The target is a DUF5333 domain-containing protein from Methyloceanibacter.

Target sequence: MRLEARHFGLWGLLVAGAGLMGTQADAAISLAVALKNYYAEYEIVQQCARRSQLTVEDVETAGTAMAAIEKYYFGRDDGLNKAHLKNQAIADKNYSFKILERSGESGFRPYCQMSLNELLRKATEVGTPASTQ

Starting nanobody sequence: QVQLVESGGGLVQAGGSLRLSCAASGYTSSILIMGWYRQAPGKERELVAGIVIYGGITYYADSVKGRFTISRDNAKNTVYLQMNSLKPEDTAVYYCAAGGRFSPGYKYWGQGTQVTVSS

Predicted structure:
């Protein structure tokens, strides 16, 4: 009995979510979800630096990128709940690292670099006049 | 925001092999987990195999362990399902699926590829 209920911890999230959702509609990501996702990337970069997978300079660069992204999203909807979105982002970061820790150390550095690069990519996008609308 | 395209399905005799491919494009940095599901006529869709993109830990359904292998090309956003020792019970539409890193959860699906195993 305990073995059957043990979880689908890592694999249970994959199995249960995907198994129940047989069809996926393309959904517009809300501004709140999009901003929360970038807060999660920033949380990941900070955790990566605590694990020595990124440098202090990387965190500073990510912070500058996150500030630009934040300004962009609050410029579209100044009613976004920053504290709530940051709390959700922490939960997403924790989920990601729980999975990564089970996958071993070889996955940490490329994951960390990808999160930093995504922040930099988005900050460039929102700073480009043709894409800022 | 992520597109998944399957290939490699077809008709094969029992005991034979097929290799499925799934190429991801678009916002692929949002992906943490990829997997293969299958759905036989009149049955619910079931997870067959999964892989975590970073570090490569894998999952297999009991019905396919030892016969199926999921793998990933590190240089590409592509996962493979090598299917050996195929049985008529493996006949299904096989779907590639990708799980995102963040809430709300995971929902990228391919269009599916038919696998038919004849006796």
């Amino acid at each position: 009995m305990r073995l059957e209920a043990r979880h689908f911890g890592l694999w249970g999230l994959l199995v249960a979510g995907a198994g129940l959702m047989g069809t996926q509609a393309d959904a517009a990501i809300s501004l709140a979800v999009a901003l929360k996702n970038y807060y999660a990337e920033y949380e990941i970069v900070q955790q990566c630096a605590r694990r020595s997978q990124l440098t202090v300079e990387d965190v500073e660069t990510a912070g500058t990128a996150m500030a630009a992204i934040e300004k962009y999203y609050f410029g579209r909807d100044d009613g976004l709940n920053k504290a709530h979105l940051k709390n959700q982002a922490i939960a997403d970061k924790n989920y990601s690292f729980k999975i990564l820790e089970r996958s071993g150390e070889s996955g940490f550095r490329p994951y960390c670099q990808m999160s930093l690069n995504e922040l930099l990519r988005k900050a460039t996008e929102v700073g480009t006049p043709a894409s800022t609308q | 925001q992520v597109q998944l395209v399957e290939s490699g399905g077809g008709l094969v005799q029992a005991g034979g092999s097929l290799r499925l491919s799934c190429a991801a494009s678009g916002y692929t940095s949002s992906i943490l987990i990829m997997g293969w599901y299958r759905q036989a006529p009149g049955k619910e869709r079931e997870l067959v195999a999964g892989i975590v993109i970073y570090g490569g830990i894998t999952y297999y359904a009991d019905s396919v362990k030892g016969r199926f292998t999921i793998s990933r090309d590190n240089a590409k956003n592509t996962v493979y399902l090598q299917m050996n020792s195929l049985k008529p019970e493996d006949t299904a539409v096989y779907y590639c699926a990708a799980g995102g890193r963040f809430s709300p959860g995971y929902k990228y699906w391919g269009q599916g590829t038919q696998v038919t195993v004849s006796s």

All structures and binding effects described here are computed predictions, not measurements.

Against the parent sequence, initially the starting nanobody, Y27V with T58V and R101E likely loses heavily on binding. Binder Arg101 normally forms a salt bridge with target Glu41, hydrogen-bonds to Tyr111 and rests against Met114. Glutamate would put like charges together, a plausible cause, although the variant cannot be placed reliably and the other mutations may contribute.

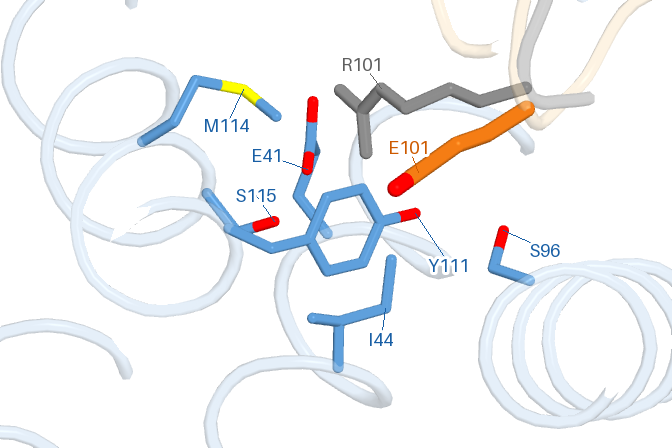
R101E is overlaid on the parent pose, with the old side chain gray, the new one orange and target residues, including Glu41 and Tyr111, blue. Dashes in these pictures mark polar contacts in a single prediction; the discussion ignores those that don't recur across predictions.

The next trial evaluates R101K, Y106H and Y108G, and the predicted result is a far looser binder than the parent sequence. Binder Tyr106 and Tyr108 have little contact to lose, so suspicion falls on position 101, though no trustworthy pose emerges. Lysine keeps the charge but lacks arginine's flat, hydrogen-bonding guanidinium group.

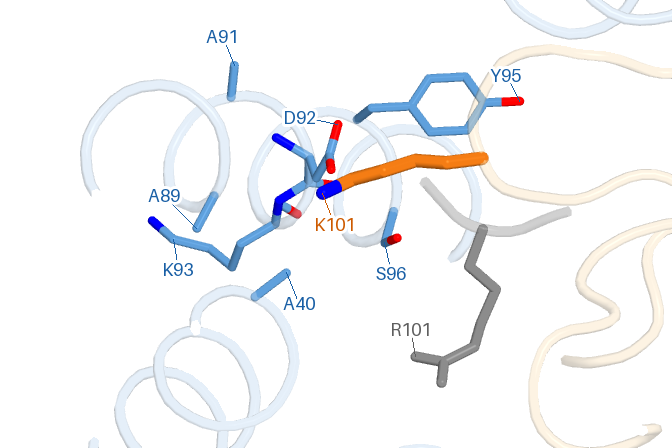
R101K is superimposed on the parent pose, with target Ala40, Asp92 and Tyr95.

When binding is assessed for L32F with T58N, the variant is predicted to bind less strongly than the parent sequence. Binder Leu32 nestles against target Tyr95 and Ile99. A rigid ring may fit there less well, but its placement is uncertain, and binder Thr58, which grazes target Trp11, changes too.

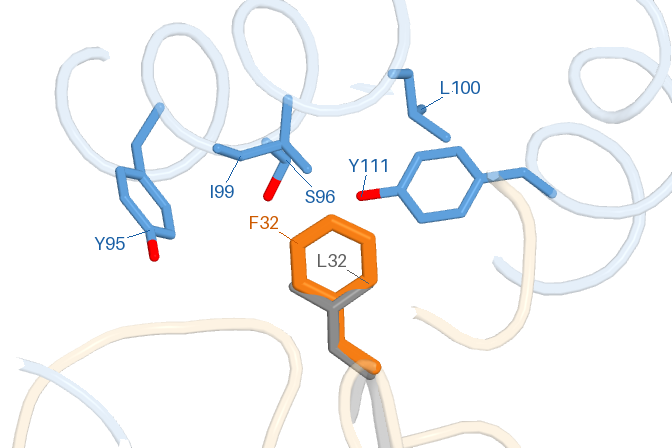
L32F is shown with target Tyr95, Ile99 and Leu100.

By the model's reckoning, the Y27E, I33T and K107R variant is a much weaker binder than the parent sequence. Of these binder residues, only Ile33 has a steady contact, with target Leu14. Smaller, polar threonine may cover that leucine poorly, though there is no dependable structure to check.

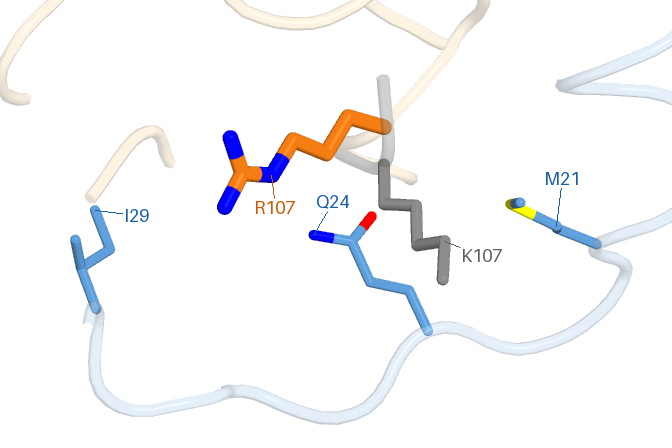
K107R is laid onto the parent pose, with target Met21, Gln24 and Ile29.

Against the parent sequence, V52M with Y54D and G55K likely loses by a wide margin. Binder Tyr54 lies among target Leu100, Gly107, Pro110, Tyr111 and Met114, while binder Val52 meets target Trp11 and Ile99. The new contacts are unresolved, but a short, charged aspartate seems ill suited to the largely nonpolar surface around the ring.

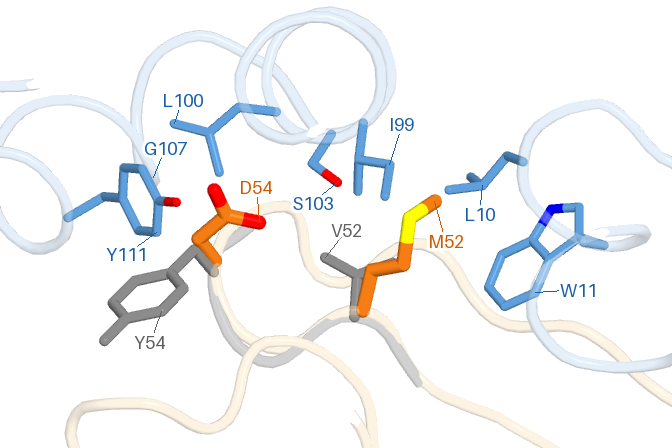
Y54D and V52M are overlaid on the parent pose, with target Trp11, Ile99 and Tyr111.

Y27G and R101K are evaluated together, giving a binder expected to be far looser than the parent sequence. Its pose is uncertain. Binder Tyr27 has no lasting target contact, which again suggests that lysine cannot replace arginine beside target Glu41, although glycine could also loosen the nanobody's first binding loop, CDR1.

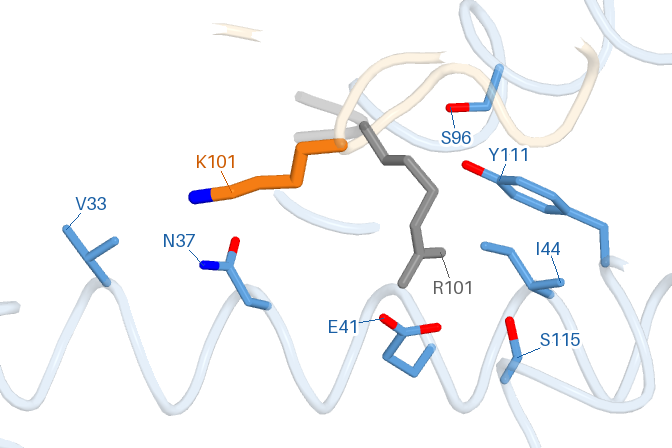
R101K appears with target Asn37, Glu41 and Tyr111.

Assessed for binding, the L32T, Y54M and R101K variant is predicted to hold the target much less strongly than the parent sequence. Each binding loop has a contact residue altered, putting both nonpolar packing and the salt bridge to target Glu41 at risk. No reliable pose results, and the effects cannot be separated.

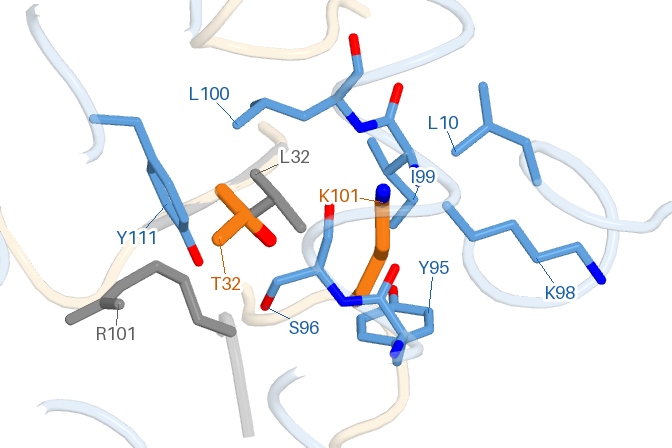
R101K and L32T are superimposed on the parent pose, with target Tyr95, Ile99 and Tyr111.

The model rates the Y27S, L32I and G55E variant a far weaker binder than the parent sequence. Isoleucine branches closer to the backbone than leucine, and glutamate adds bulk where binder Gly55 skims target Ser103, Ser106 and Gly107. Either might spoil the fit, but the geometry remains unsettled.

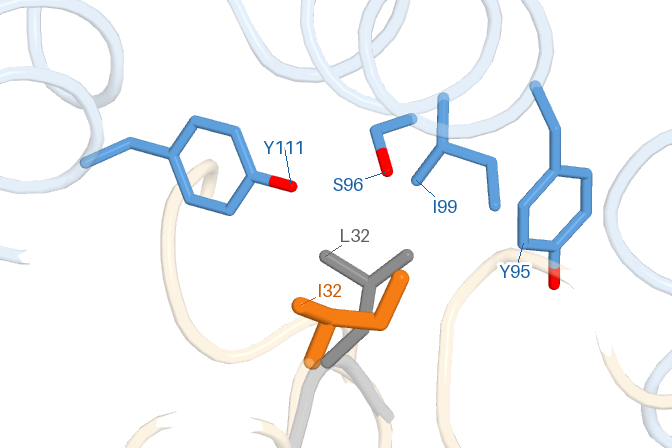
L32I is laid onto the parent pose, with target Tyr95, Ser96 and Ile99.

Against the parent sequence, I33P with Y59T likely loses badly on binding. Binder Ile33 and Tyr59 cover target Leu14 and Trp11, respectively. Proline removes a backbone hydrogen-bond donor and may distort CDR1, while threonine offers less surface than tyrosine. Neither idea can be checked without a credible pose.

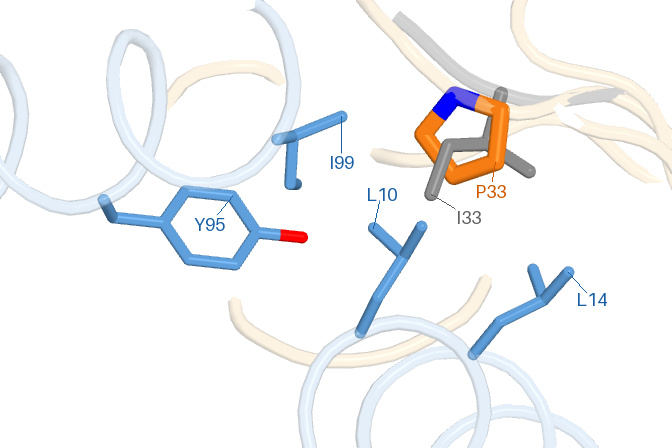
I33P is overlaid on the parent pose, with target Leu10, Leu14 and Ile99.

A trial of I57N, R101F and K107L yields a binder computed to be much looser than the parent sequence. Phenylalanine cannot reproduce the salt bridge to target Glu41, and asparagine may forfeit binder Ile57's packing against target Arg102 and Ser103. Where the new side chains settle is unclear.

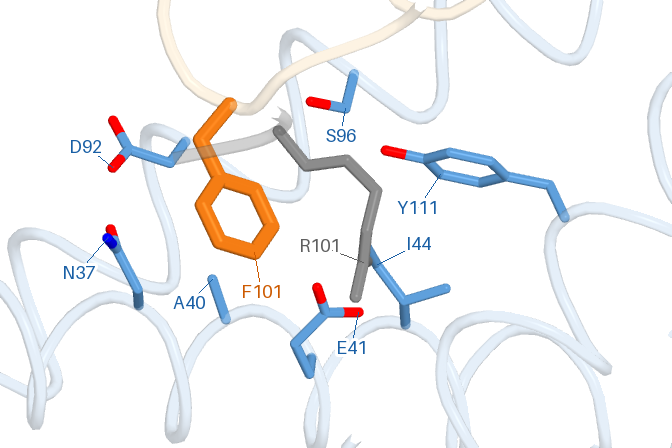
R101F is shown with target Glu41, Ile44 and Tyr111.

With S29K, S103T and Y108R, the nanobody is predicted to bind far less strongly than the parent sequence. Binder Ser103 hydrogen-bonds through its backbone to target Lys36 and Asp92, and through its hydroxyl to Asp92. Threonine's extra methyl might disturb this arrangement, but the pose is doubtful and the added positive charges could also matter.

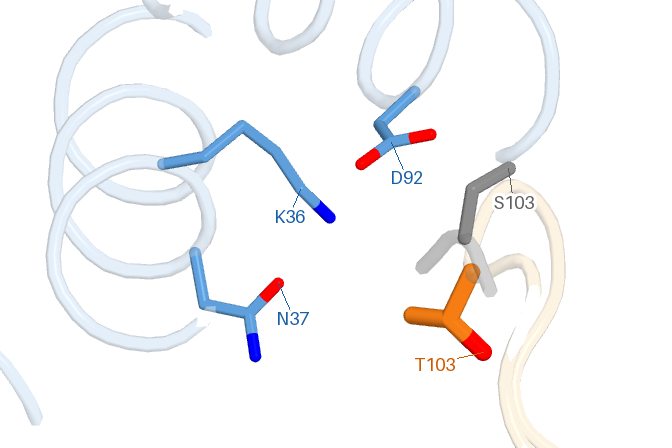
S103T is superimposed on the parent pose, with target Lys36, Asn37 and Asp92.

By the model's reckoning, S29F with V52Y and T58I makes a much weaker binder than the parent sequence. Binder Ser29 and Thr58 only brush the target, whereas Val52 sits against target Trp11 and Ile99. Tyrosine may be too large for that space, although no firm pose confirms it.

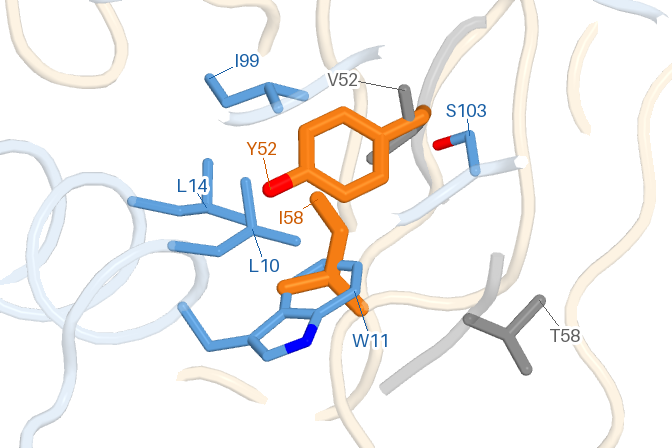
V52Y and T58I are laid onto the parent pose, with target Leu10, Trp11 and Ile99.

Against the parent sequence, still the starting nanobody, I57K with Y59D likely wins on binding. Binder Lys57 keeps isoleucine's contact with target Ser103 but not Arg102, and binder Asp59 touches target Leu10 as well as Trp11. Elsewhere, binder Ile33 and Val52 gain packing against target Ile99 and Leu10, respectively, while binder Tyr54 loses its backbone hydrogen bond to target Ser103. These mixed changes offer no simple explanation. Both mutations enter the parent sequence.

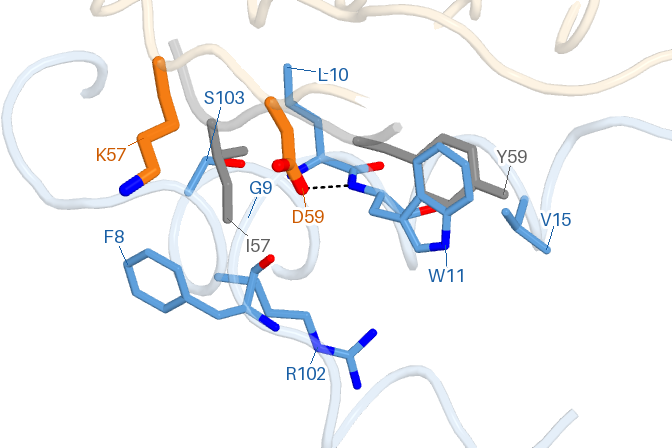
I57K and Y59D appear with target Leu10, Trp11, Arg102 and Ser103.

S29H, G105R and K107T are evaluated next, and the predicted result is a tighter binder than the parent sequence. Where serine made only glancing contact, binder His29 lies against target Met114 and Glu118 and hydrogen-bonds to the latter. Binder Arg105 replaces an unengaged glycine, forming a salt bridge with target Asp92 and leaning on Tyr95. These additions plausibly outweigh the loss of binder Lys107's contact with target Ala18 and a close approach of like charges between binder Lys57 and target Arg102. All three mutations are carried forward.

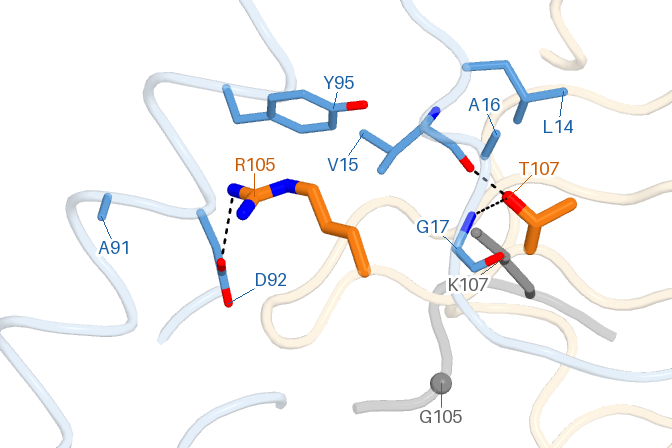
K107T and G105R are shown with target Leu14, Gly17, Asp92 and Tyr95.

When binding is assessed for M34A, V52L and K57F, the variant is expected to bind more strongly than the parent sequence. Binder Leu52 keeps valine's contact with target Leu10 and also reaches Ile99 and Leu100. Binder Phe57 lies against target Leu10 and Arg102 as lysine did, without the opposing positive charges. Binder Ala34 gives up only a faint touch on target Trp11. Fuller packing and relief of repulsion may explain the gain, even though binder His29 loses its hydrogen bond. The parent sequence takes all three mutations.

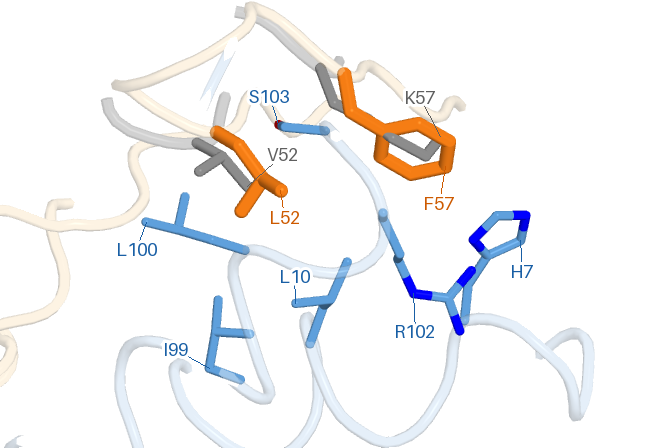
V52L and K57F appear with target Leu10, Ile99, Leu100 and Arg102.

The model rates the H29G, Y106F and T107R variant a far weaker binder than the parent sequence. Glycine gives up binder His29's packing against target Met114 and Glu118. Binder Phe106 gains contact with target Leu14 and Gly17, but binder Arg107 only skims the surface. The pose shifts and binder Leu32 leaves target Ser96 and Leu100, suggesting that the new contacts do not repay those lost. None of these mutations is kept.

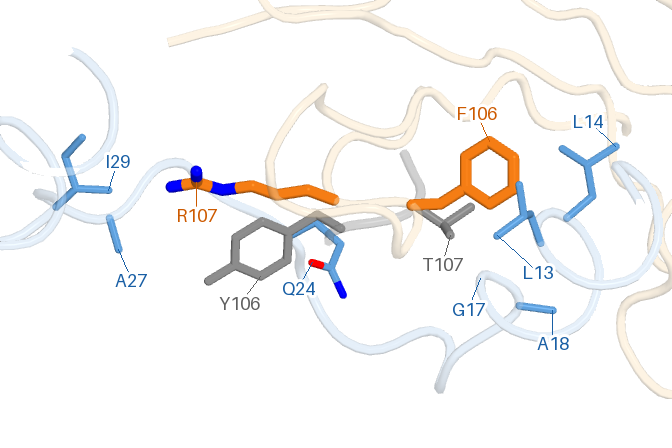
T107R and Y106F are shown with target Leu14, Gly17, Gln24 and Ile29.

Against the parent sequence, F57Y with D59M and R105M likely loses heavily on binding. By now, binder Asp59 hydrogen-bonds to target His7 and Trp11, and binder Arg105 pairs with target Asp92. Methionine is a poor substitute in either role, which may matter more than the hydroxyl added at binder position 57. The variant cannot be placed with confidence and is set aside.

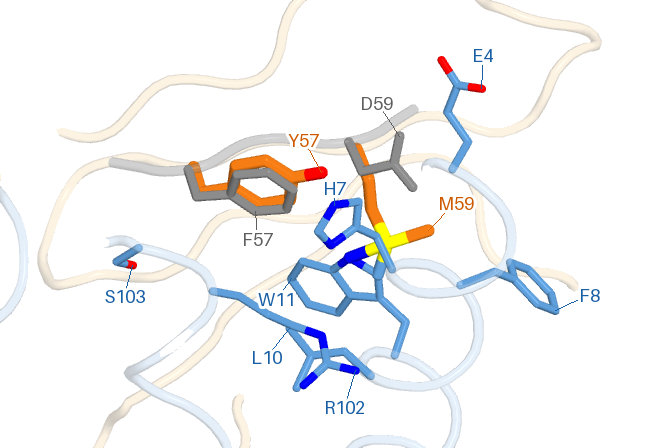
D59M and F57Y appear with target His7, Leu10, Trp11 and Arg102.

A trial of H29Y, G100R and R105G gives a binder predicted to be much looser than the parent sequence. Binder Tyr29 makes new hydrogen bonds to target Glu41 and the backbone of Met114 and Ser115, while binder Arg100 hardly engages. Binder Gly105 abandons the salt bridge to target Asp92, and in the shifted pose binder Leu32 and Ile33 lose packing. Those losses may outweigh the new bonds, and the parent sequence stands.

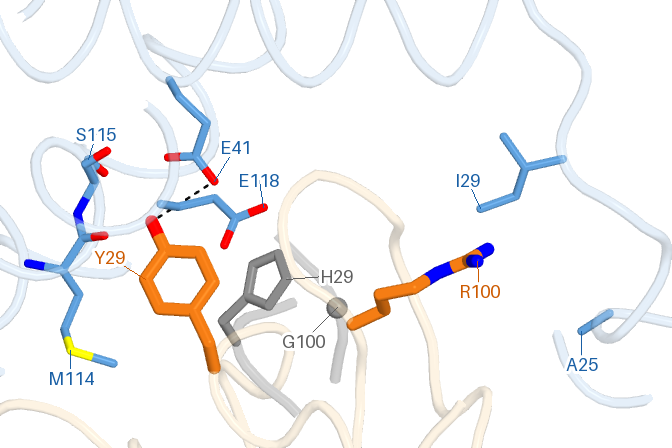
H29Y and G100R are shown with target Ile29, Glu41, Met114 and Glu118.

The best design overall carries S29H, M34A, V52L, I57F, Y59D, G105R and K107T. Its interface is modelled with confidence, and it is predicted to bind far more strongly than the starting nanobody.

Final sequence: QVQLVESGGGLVQAGGSLRLSCAASGYTHSILIAGWYRQAPGKERELVAGILIYGGFTDYADSVKGRFTISRDNAKNTVYLQMNSLKPEDTAVYYCAAGGRFSPRYTYWGQGTQVTVSS

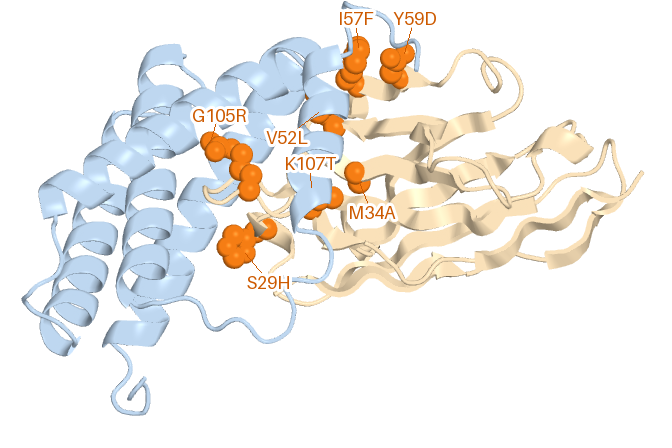
The whole final complex shows the target in pale blue, the binder in pale orange and side chains that differ from the start as orange spheres.

The predictions favor a binder that meets the target's acidic residues with arginine: Arg101 at target Glu41 and Arg105 at target Asp92. Between them, binder Phe102 supplies aromatic packing and Ser103 supplies backbone hydrogen bonds. The target's nonpolar surface around Leu10, Leu14, Ile99 and Leu100 suits binder Leu32, Ile33, Leu52 and Phe57, while binder Tyr54 covers target Pro110, Tyr111 and Met114. Polar side chains fit at binder positions 29 and 59, with histidine beside target Glu118 and aspartate beside target His7 and Trp11.

The predictions disfavor replacing binder Arg101, even with lysine, removing Arg105, or disturbing Leu32, Ile33 and Tyr54. They also caution against a positive charge beside target Arg102, and against new contacts that come at the cost of established packing. Because every trial combines mutations, these preferences for individual positions remain inferences.